User: The target is the pentacotripeptide-repeat region of a PRORP domain-containing protein from Pentapetalae.

Target sequence: MVEGYRSNGKMEAAREVFEAMPQRNFFVWSSMISGYCKKGDVREAKFIFDRIPVRNLVNWNSLISGYAQNGFSEEALKAFGKMQAEGFEPDEVTVVSVLSACAQSGRLDVGKNIHDMLGHKRIKLSQIVLNALVDMSGHSWTVQGGS

Starting nanobody, numbered sequentially: QVQLVESGGGLVQAGGSLRLSCAASGRNSSNLDMGWFRQAPGKEREIVGAIEYVVGYEYYADSVRGRVTISRDYAQNTVYLQMNSLKPEDTAVYYCAAKGITRFRGITRVSDVDYWGQGTQVTVSS

Here is the predicted structure of the unmutated complex.
């Protein structure tokens, strides 16, 4: 089985279908973004994202997760800030991606601001998010108090 | 509870520059989204720009894009509005605005704002 070859061929074929579509729903936009991000092609993912007429949370999460997973940590953080400025409410997927970006980039100041924001909003967090917070906190300083 | 104090307004010639400051104080004043609105005579209050708390993302109204910059000093709990290439159309009362972070939405409209300053007059003469 030629997994890598089939993945590349799928994106080229998917792009042809996408460009031929007269109308595109939010699922098509997000699928293209996610597909390019899985390929490591964040530039193409951003290009598709910028063409969306009316964006939704899934579009934002696809882009932010794609940036974070491909090591584009500062771009993930900037996209998160822009998402909030445009009035979109982050969900658990958003938060996990952004905390991962903070850990990768050493942006502990942003990670602390996220933690503070989550406490004020009283959002219940998954163990994955809690683990990401602990991992980020452990990078370059000692956690005080603990309990 | 949160108090916002503007300074830096005044009279300036067209093409000139002006820097406004807004210091936030009071309980729960250290973790705010902050921004600037303006209101010209006979017009509705409109956003100029804002800076969100978490990552420091800045955004601006199209009418001022490229001519203004918002910056923030977290230690002094102060936000600044640097205005360049001022036009007579920029004449307005400028209001500091802030929103707590218990709501995710950024500051984009008057209804998003939790706290207002008293305003500072900016007058741009020809």
């Amino acid at each position: 089985m030629v997994e890598g070859y089939r993945s590349n061929g799928k994106m080229e074929a998917a792009r042809e279908v996408f460009e031929a579509m007269p109308q595109r729903n939010f699922f098509v936009w997000s699928s293209m973004i996610s597909g390019y991000c899985k390929k490591g092609d964040v530039r193409e993912a951003k290009f598709i994202f910028d063409r969306i007429p009316v964006r939704n949370l899934v579009n934002w999460n696809s882009l932010i997760s794609g940036y974070a997973q491909n090591g584009f940590s500062e771009e993930a953080l900037k996209a998160f800030g822009k998402m909030q400025a445009e009035g979109f409410e982050p969900d658990e997927v958003t938060v996990v991606s952004v905390l991962s970006a903070c850990a990768q980039s050493g942006r502990l100041d942003v990670g602390k601001n996220i933690h503070d924001m989550l406490g004020h909003k009283r959002i219940k967090l998954s163990q994955i998010v809690l683990n990401a917070l602990v991992d980020m906190s452990g990078h370059s300083w000692t956690v005080q108090g603990g309990s | 509870q949160v108090q916002l104090v503007e300074s830096g307004g005044g009279l300036v010639q067209a093409g000139g520059s002006l820097r406004l400051s807004c210091a936030a104080s009071g309980r729960n004043s250290s973790n705010l989204d902050m921004g600037w609105f303006r209101q010209a005579p006979g017009k509705e209050r409109e956003i100029v720009g804002a800076i969100e708390y978490v990552v420091g993302y800045e955004y601006y109204a199209d009418s001022v894009r490229g001519r203004v910059t918002i910056s923030r000093d977290y230690a002094q709990n102060t936000v600044y509005l640097q205005m360049n290439s001022l036009k007579p159309e920029d004449t307005a009362v400028y209001y500091c605005a802030a929103k707590g972070i218990t709501r995710f939405r950024g500051i984009t409209r008057v209804s998003d704002v939790d706290y207002w300053g008293q305003g500072t007059q900016v007058t741009v003469s020809s």

Advisor: All structures and outcomes here are a model's predictions, untested by experiment.

User: What does Asn31→His + Gly106→Met do to the nanobody?

Advisor: The pair is predicted to be harmless but no help, so the starting design remains the reference. In CDR1, Asn31's hydrogen bond to target His120 gives way to His31 resting against target Asp116. In CDR3, Met106 lies against target Gln84 and Ala85, replacing glycine's backbone hydrogen bond to Gln84. The new contacts may simply offset those lost.

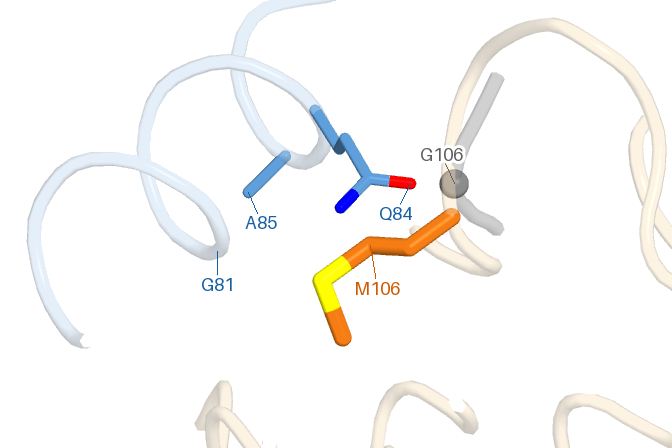
Gly106→Met near target Gly81, Gln84 and Ala85, with the old residue gray, the new one orange and the target's residues blue. Throughout, dashed lines are the polar contacts of just the one model drawn; only those that persist from model to model count as bonds in the text.

User: What about Thr102→Asn?

Advisor: Predicted binding is about the same, and the reference stays. Both residues sit against target His120 and hydrogen-bond to target Lys121 through their backbone, an interaction that needs no particular side chain.

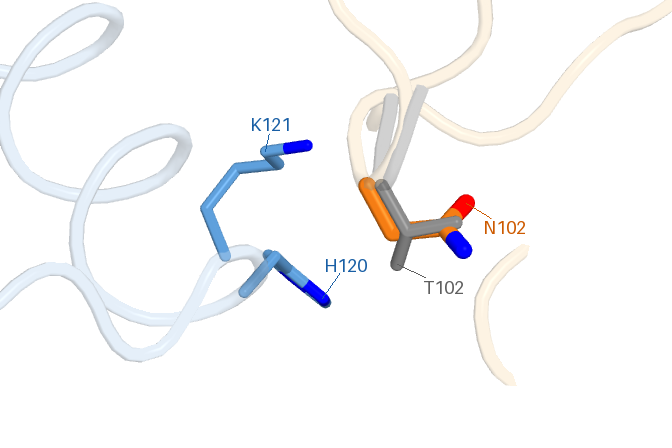
Thr102→Asn beside target His120 and Lys121.

User: And Asn31→Thr?

Advisor: This swap is predicted to be tolerated, without a gain, and is not kept. Threonine only grazes target His120, where asparagine makes a hydrogen bond, suggesting that this bond contributes little.

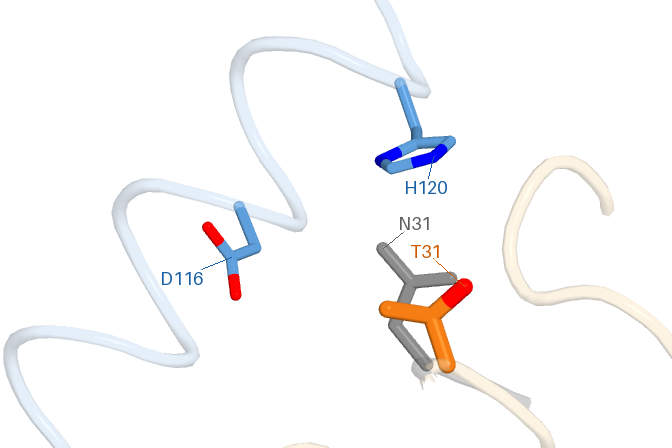
Asn31→Thr near target Asp116 and His120.

User: How does Phe104→Val fare?

Advisor: It is a predicted gain and becomes the reference. In CDR3, phenylalanine spans target Glu89, Pro90, Met117 and Lys121, while valine settles against the target loop at Gly87, Phe88 and Glu89. Binder Gly106 moves its backbone hydrogen bond from target Gln84 to Ala85, and binder Val55 gains contact with target Phe80. A smaller side chain may let CDR3 fit the loop better.

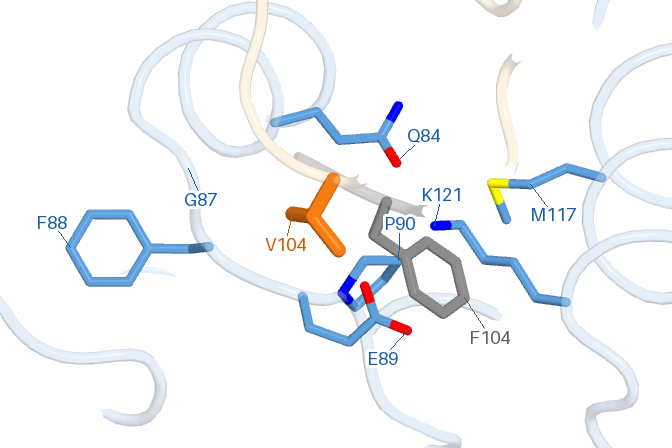
Phe104→Val among target Gly87, Phe88, Glu89, Pro90 and Met117.

User: What happens with Arg103→Gln?

Advisor: It is predicted to impair binding, so Arg103 stays. This CDR3 arginine has no lasting contact with the target, and glutamine only brushes target Lys121. The contacts do not explain the loss.

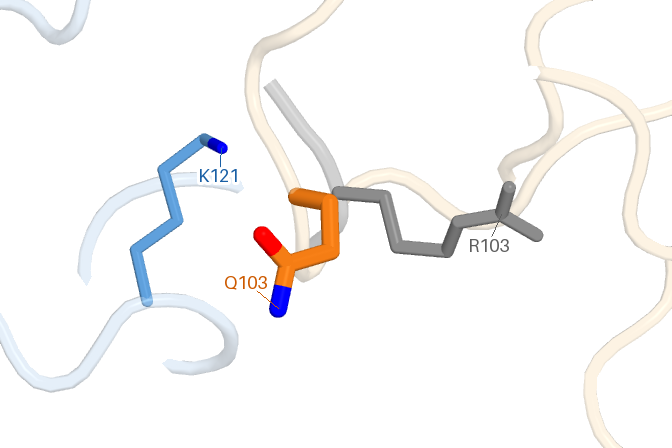
Arg103→Gln near target Lys121.

User: The next round is Asn31→Arg + Tyr57→Phe. What comes of it?

Advisor: By the model, this design is less likely to bind, and it is dropped. Arg31 still touches target Asp116 and His120 but lacks the hydrogen bonds Asn31 makes to both in the current reference. In CDR2, Phe57 stays against target Gly81 and Lys82 while exchanging Ala85 for Lys78. Losing those bonds or the tyrosine hydroxyl could matter, but neither swap is isolated.

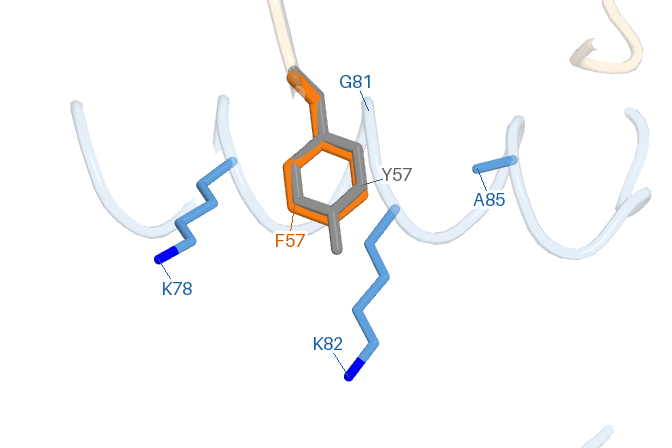
Tyr57→Phe beside target Lys78, Gly81, Lys82 and Ala85.

User: And Tyr53→Val + Tyr57→Leu?

Advisor: That is a large predicted loss, and the reference stands. There, Tyr53 lies against target Asn113 and hydrogen-bonds to it, while Tyr57 covers the target helix at Gly81, Lys82 and Ala85. The variant cannot be placed reliably, so its contacts are unknown. Smaller aliphatic side chains may fail to replace one or both rings.

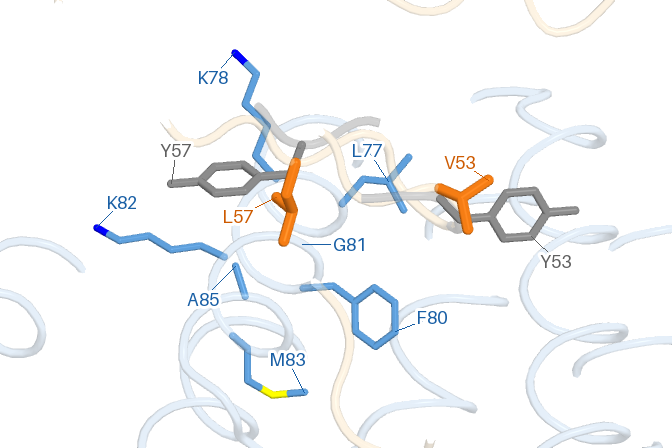
Tyr53→Val + Tyr57→Leu laid onto the earlier design's pose, near target Lys78, Gly81, Lys82 and Ala85.

User: What does Glu52→Thr + Gly100→Pro do?

Advisor: Together they are predicted to be helpful, and both enter the reference. Glu52 in CDR2 rests against target Gly81, whereas threonine only skims Gly81 and Ala85. Position 100 in CDR3 has no steady target contact either way, and binder Asn31 loses its hydrogen bond to target Asp116. These contacts do not explain the gain. Proline might stiffen CDR3, or threonine might ease crowding, but neither can take the credit alone.

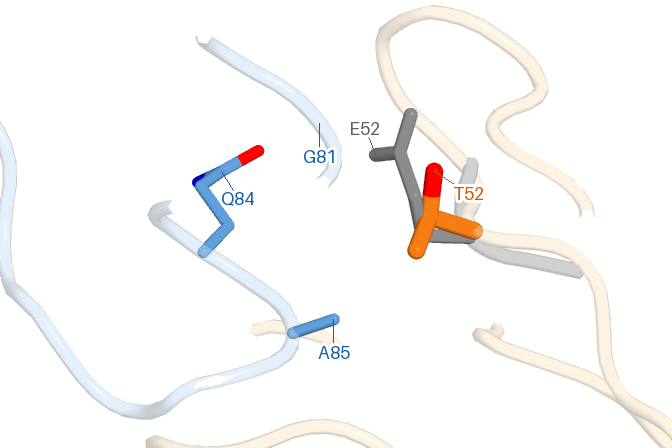
Glu52→Thr near target Gly81, Gln84 and Ala85.

User: What about Val104→Gly?

Advisor: The swap is predicted to improve binding and is carried forward. Valine leans on target Gly87 and Glu89, while glycine hydrogen-bonds through its backbone to target Gln84 and Glu89. Binder Arg105 adds a backbone bond to Glu89, and binder Ile101 reaches target Asp116, although some hydrogen bonds elsewhere disappear. Removing the side chain probably lets the main chain approach the target loop more closely.

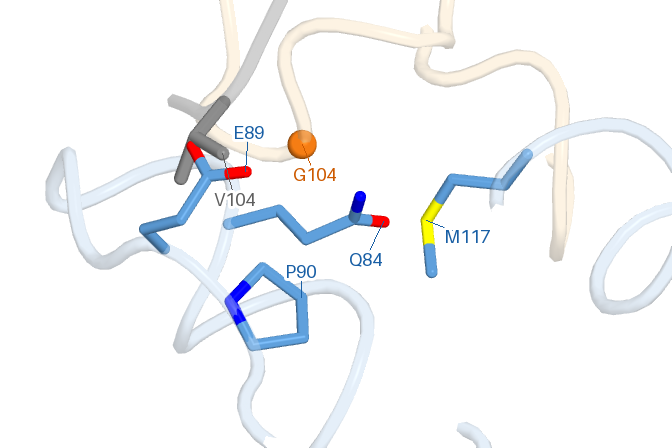
Val104→Gly with the old binder laid onto the new pose, near target Gln84, Glu89, Pro90 and Met117.

User: How does Ile101→Val + Gly104→Trp compare?

Advisor: It is predicted to be harmful, so neither swap stays. Ile101 sits against target Asp116 and Met117, but valine only grazes target Gln84 and Met117. Tryptophan spreads widely, reaching target Phe80, Pro90, Met117 and Lys121 and hydrogen-bonding to Gln84 and Phe88. However, the backbone bonds from binder positions 104 and 105 to target Glu89 vanish. The added surface may not repay their loss and the looser fit at 101.

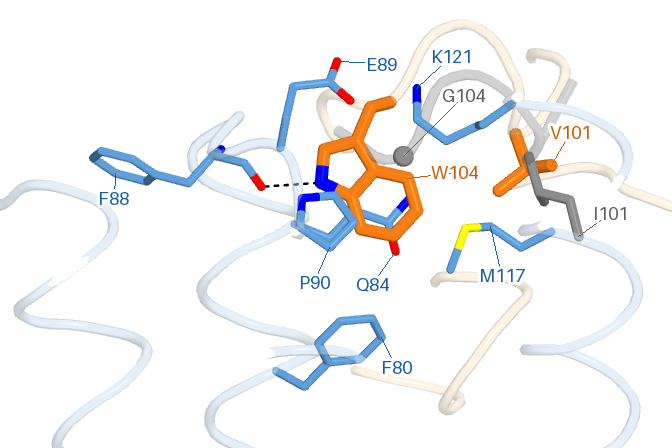
Ile101→Val + Gly104→Trp among target Phe80, Gln84, Glu89, Pro90 and Met117.

User: And Val54→Phe + Arg105→Met?

Advisor: The model makes this variant far less likely to bind, and it is discarded. In the reference, Val54 of CDR2 nestles among target Phe80, Asn113, Ile114 and Met117, while Arg105 meets target Gly87 and Glu89. No trustworthy pose emerges for the variant. Phenylalanine may overfill a largely hydrophobic site between helices, though losing arginine could also contribute.

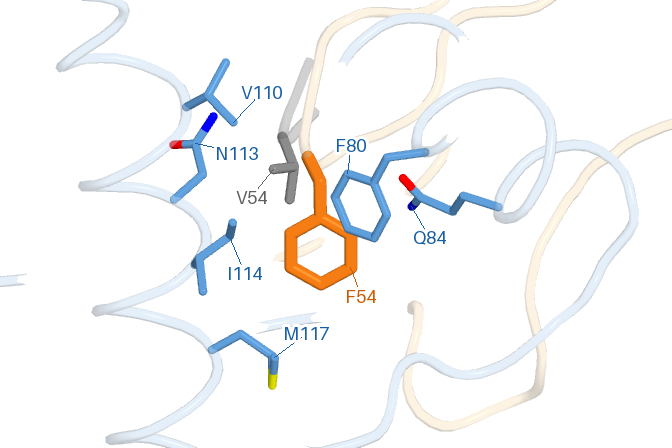
Val54→Phe near target Phe80, Asn113, Ile114 and Met117.

User: What follows from Tyr59→Asn + Ile101→Val?

Advisor: The predicted effect is neutral, leaving the reference unchanged. Asn59 touches target Ala85 just as tyrosine does. Val101 keeps target Met117 but gives up Asp116, which binder Tyr53 now touches and hydrogen-bonds to. Since valine is tolerated here, tryptophan looks the likelier cause of the loss with Ile101→Val + Gly104→Trp.

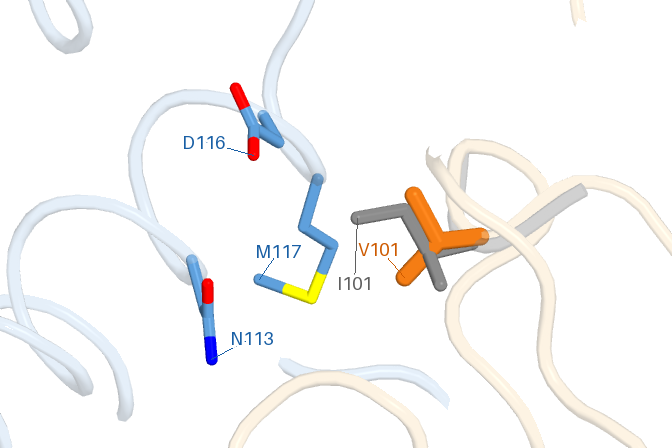
Ile101→Val near target Asn113, Asp116 and Met117.

User: What does Gly106→Asn do?

Advisor: It is predicted to be severely damaging, so glycine stays. The backbone hydrogen bond to target Gln84 gives way to contact with Ala85, and the pose shifts. Binder Gly104 also loses its bond to Gln84, and binder Ile101 leaves target Asp116. Methionine at 106 is tolerated in the first round's pair, so the need for glycine may be specific to the remodelled CDR3, or asparagine may fit especially poorly.

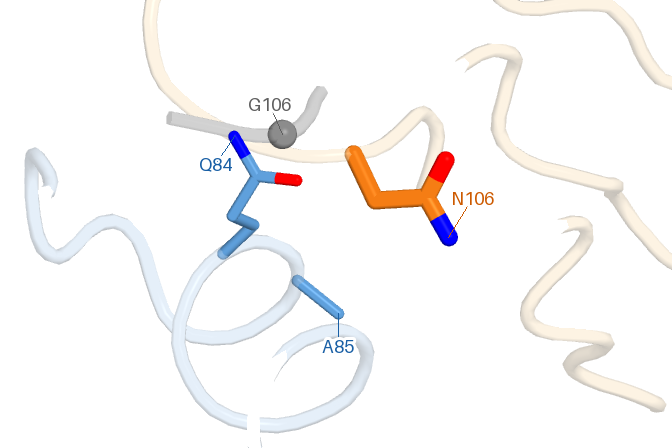
Gly106→Asn beside target Gln84 and Ala85.

User: How about Asn31→His + Val55→Lys?

Advisor: This round brings a large predicted loss, and the reference holds. Asn31 only brushes target Asp116 in the reference, while Val55 of CDR2 rests on target Phe80 and Val110. The variant has no dependable placement. With His31 tolerated in an earlier pair, suspicion falls on lysine, whose charge would be costly to bury against that hydrophobic patch.

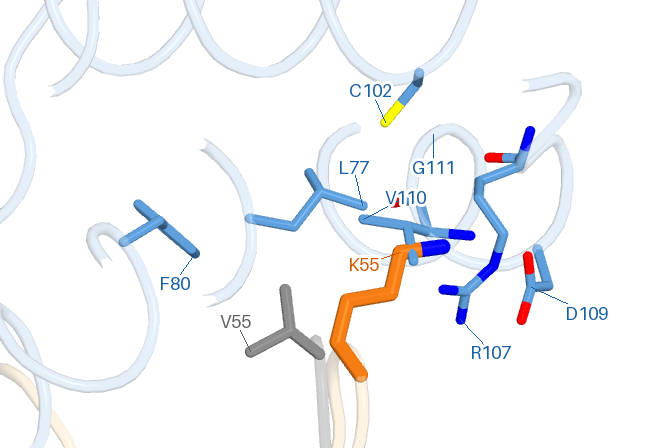
Val55→Lys laid onto the earlier design's pose, near target Leu77, Phe80, Arg107 and Val110.

User: And Val55→Tyr?

Advisor: It is predicted to be harmless, with no advantage, so valine stays. Tyrosine leaves target Phe80 and Val110 to lie along target Glu74, Leu77 and Lys78, hydrogen-bonding to Glu74. A larger residue apparently can fit here by finding a neighbouring surface.

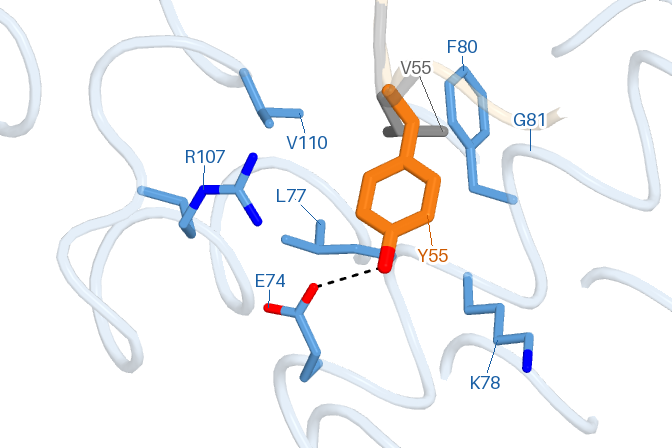
Val55→Tyr among target Glu74, Leu77, Lys78, Phe80 and Val110.

User: Which design is best overall, and what does this target want from a binder?

Advisor: The best carries Glu52→Thr + Gly100→Pro + Phe104→Gly. By the model, it is far more likely to bind than the start, and its interface is confidently predicted.

Final sequence: QVQLVESGGGLVQAGGSLRLSCAASGRNSSNLDMGWFRQAPGKEREIVGAITYVVGYEYYADSVRGRVTISRDYAQNTVYLQMNSLKPEDTAVYYCAAKPITRGRGITRVSDVDYWGQGTQVTVSS

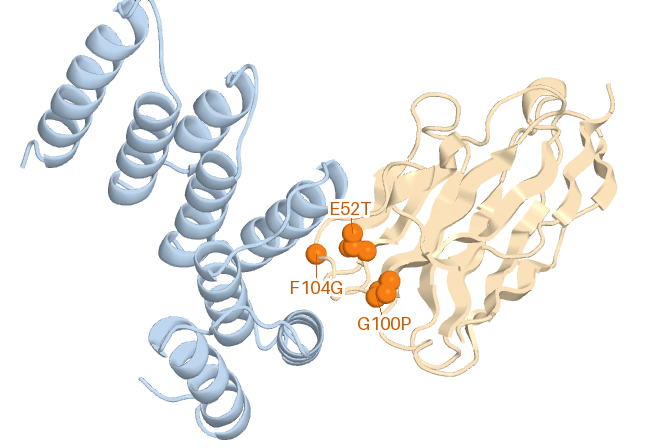
The final complex, with the target pale blue, the binder pale orange and side chains that differ from the start as orange spheres.

The predictions favor a CDR2 that covers the target's helices with compact hydrophobic residues and aromatic rings. Binder Val54 fits among target Phe80, Ile114 and Met117, with Val55 beside it on target Phe80 and Val110, although tyrosine also serves at 55. Binder Tyr53 engages target Asn113, and binder Tyr57 lies over target Gly81 and its neighbours.

In CDR3, they favor an aliphatic residue at 101 against target Met117, followed by backbone hydrogen bonds from binder Thr102, Gly104, Arg105 and Gly106 to the target's Lys121, Gln84 and Glu89. Smaller is better at 104, and Thr52 and Pro100 are favored as a pair. Binder positions 31, 59 and 102 accept some other polar residues.

The predictions argue against glutamine at 103, asparagine at 106 and bulk at 104. Less certainly, because the evidence comes from paired swaps, they also discourage a large ring at 54, a positive charge at 55, and replacing both Tyr53 and Tyr57 with smaller aliphatic residues.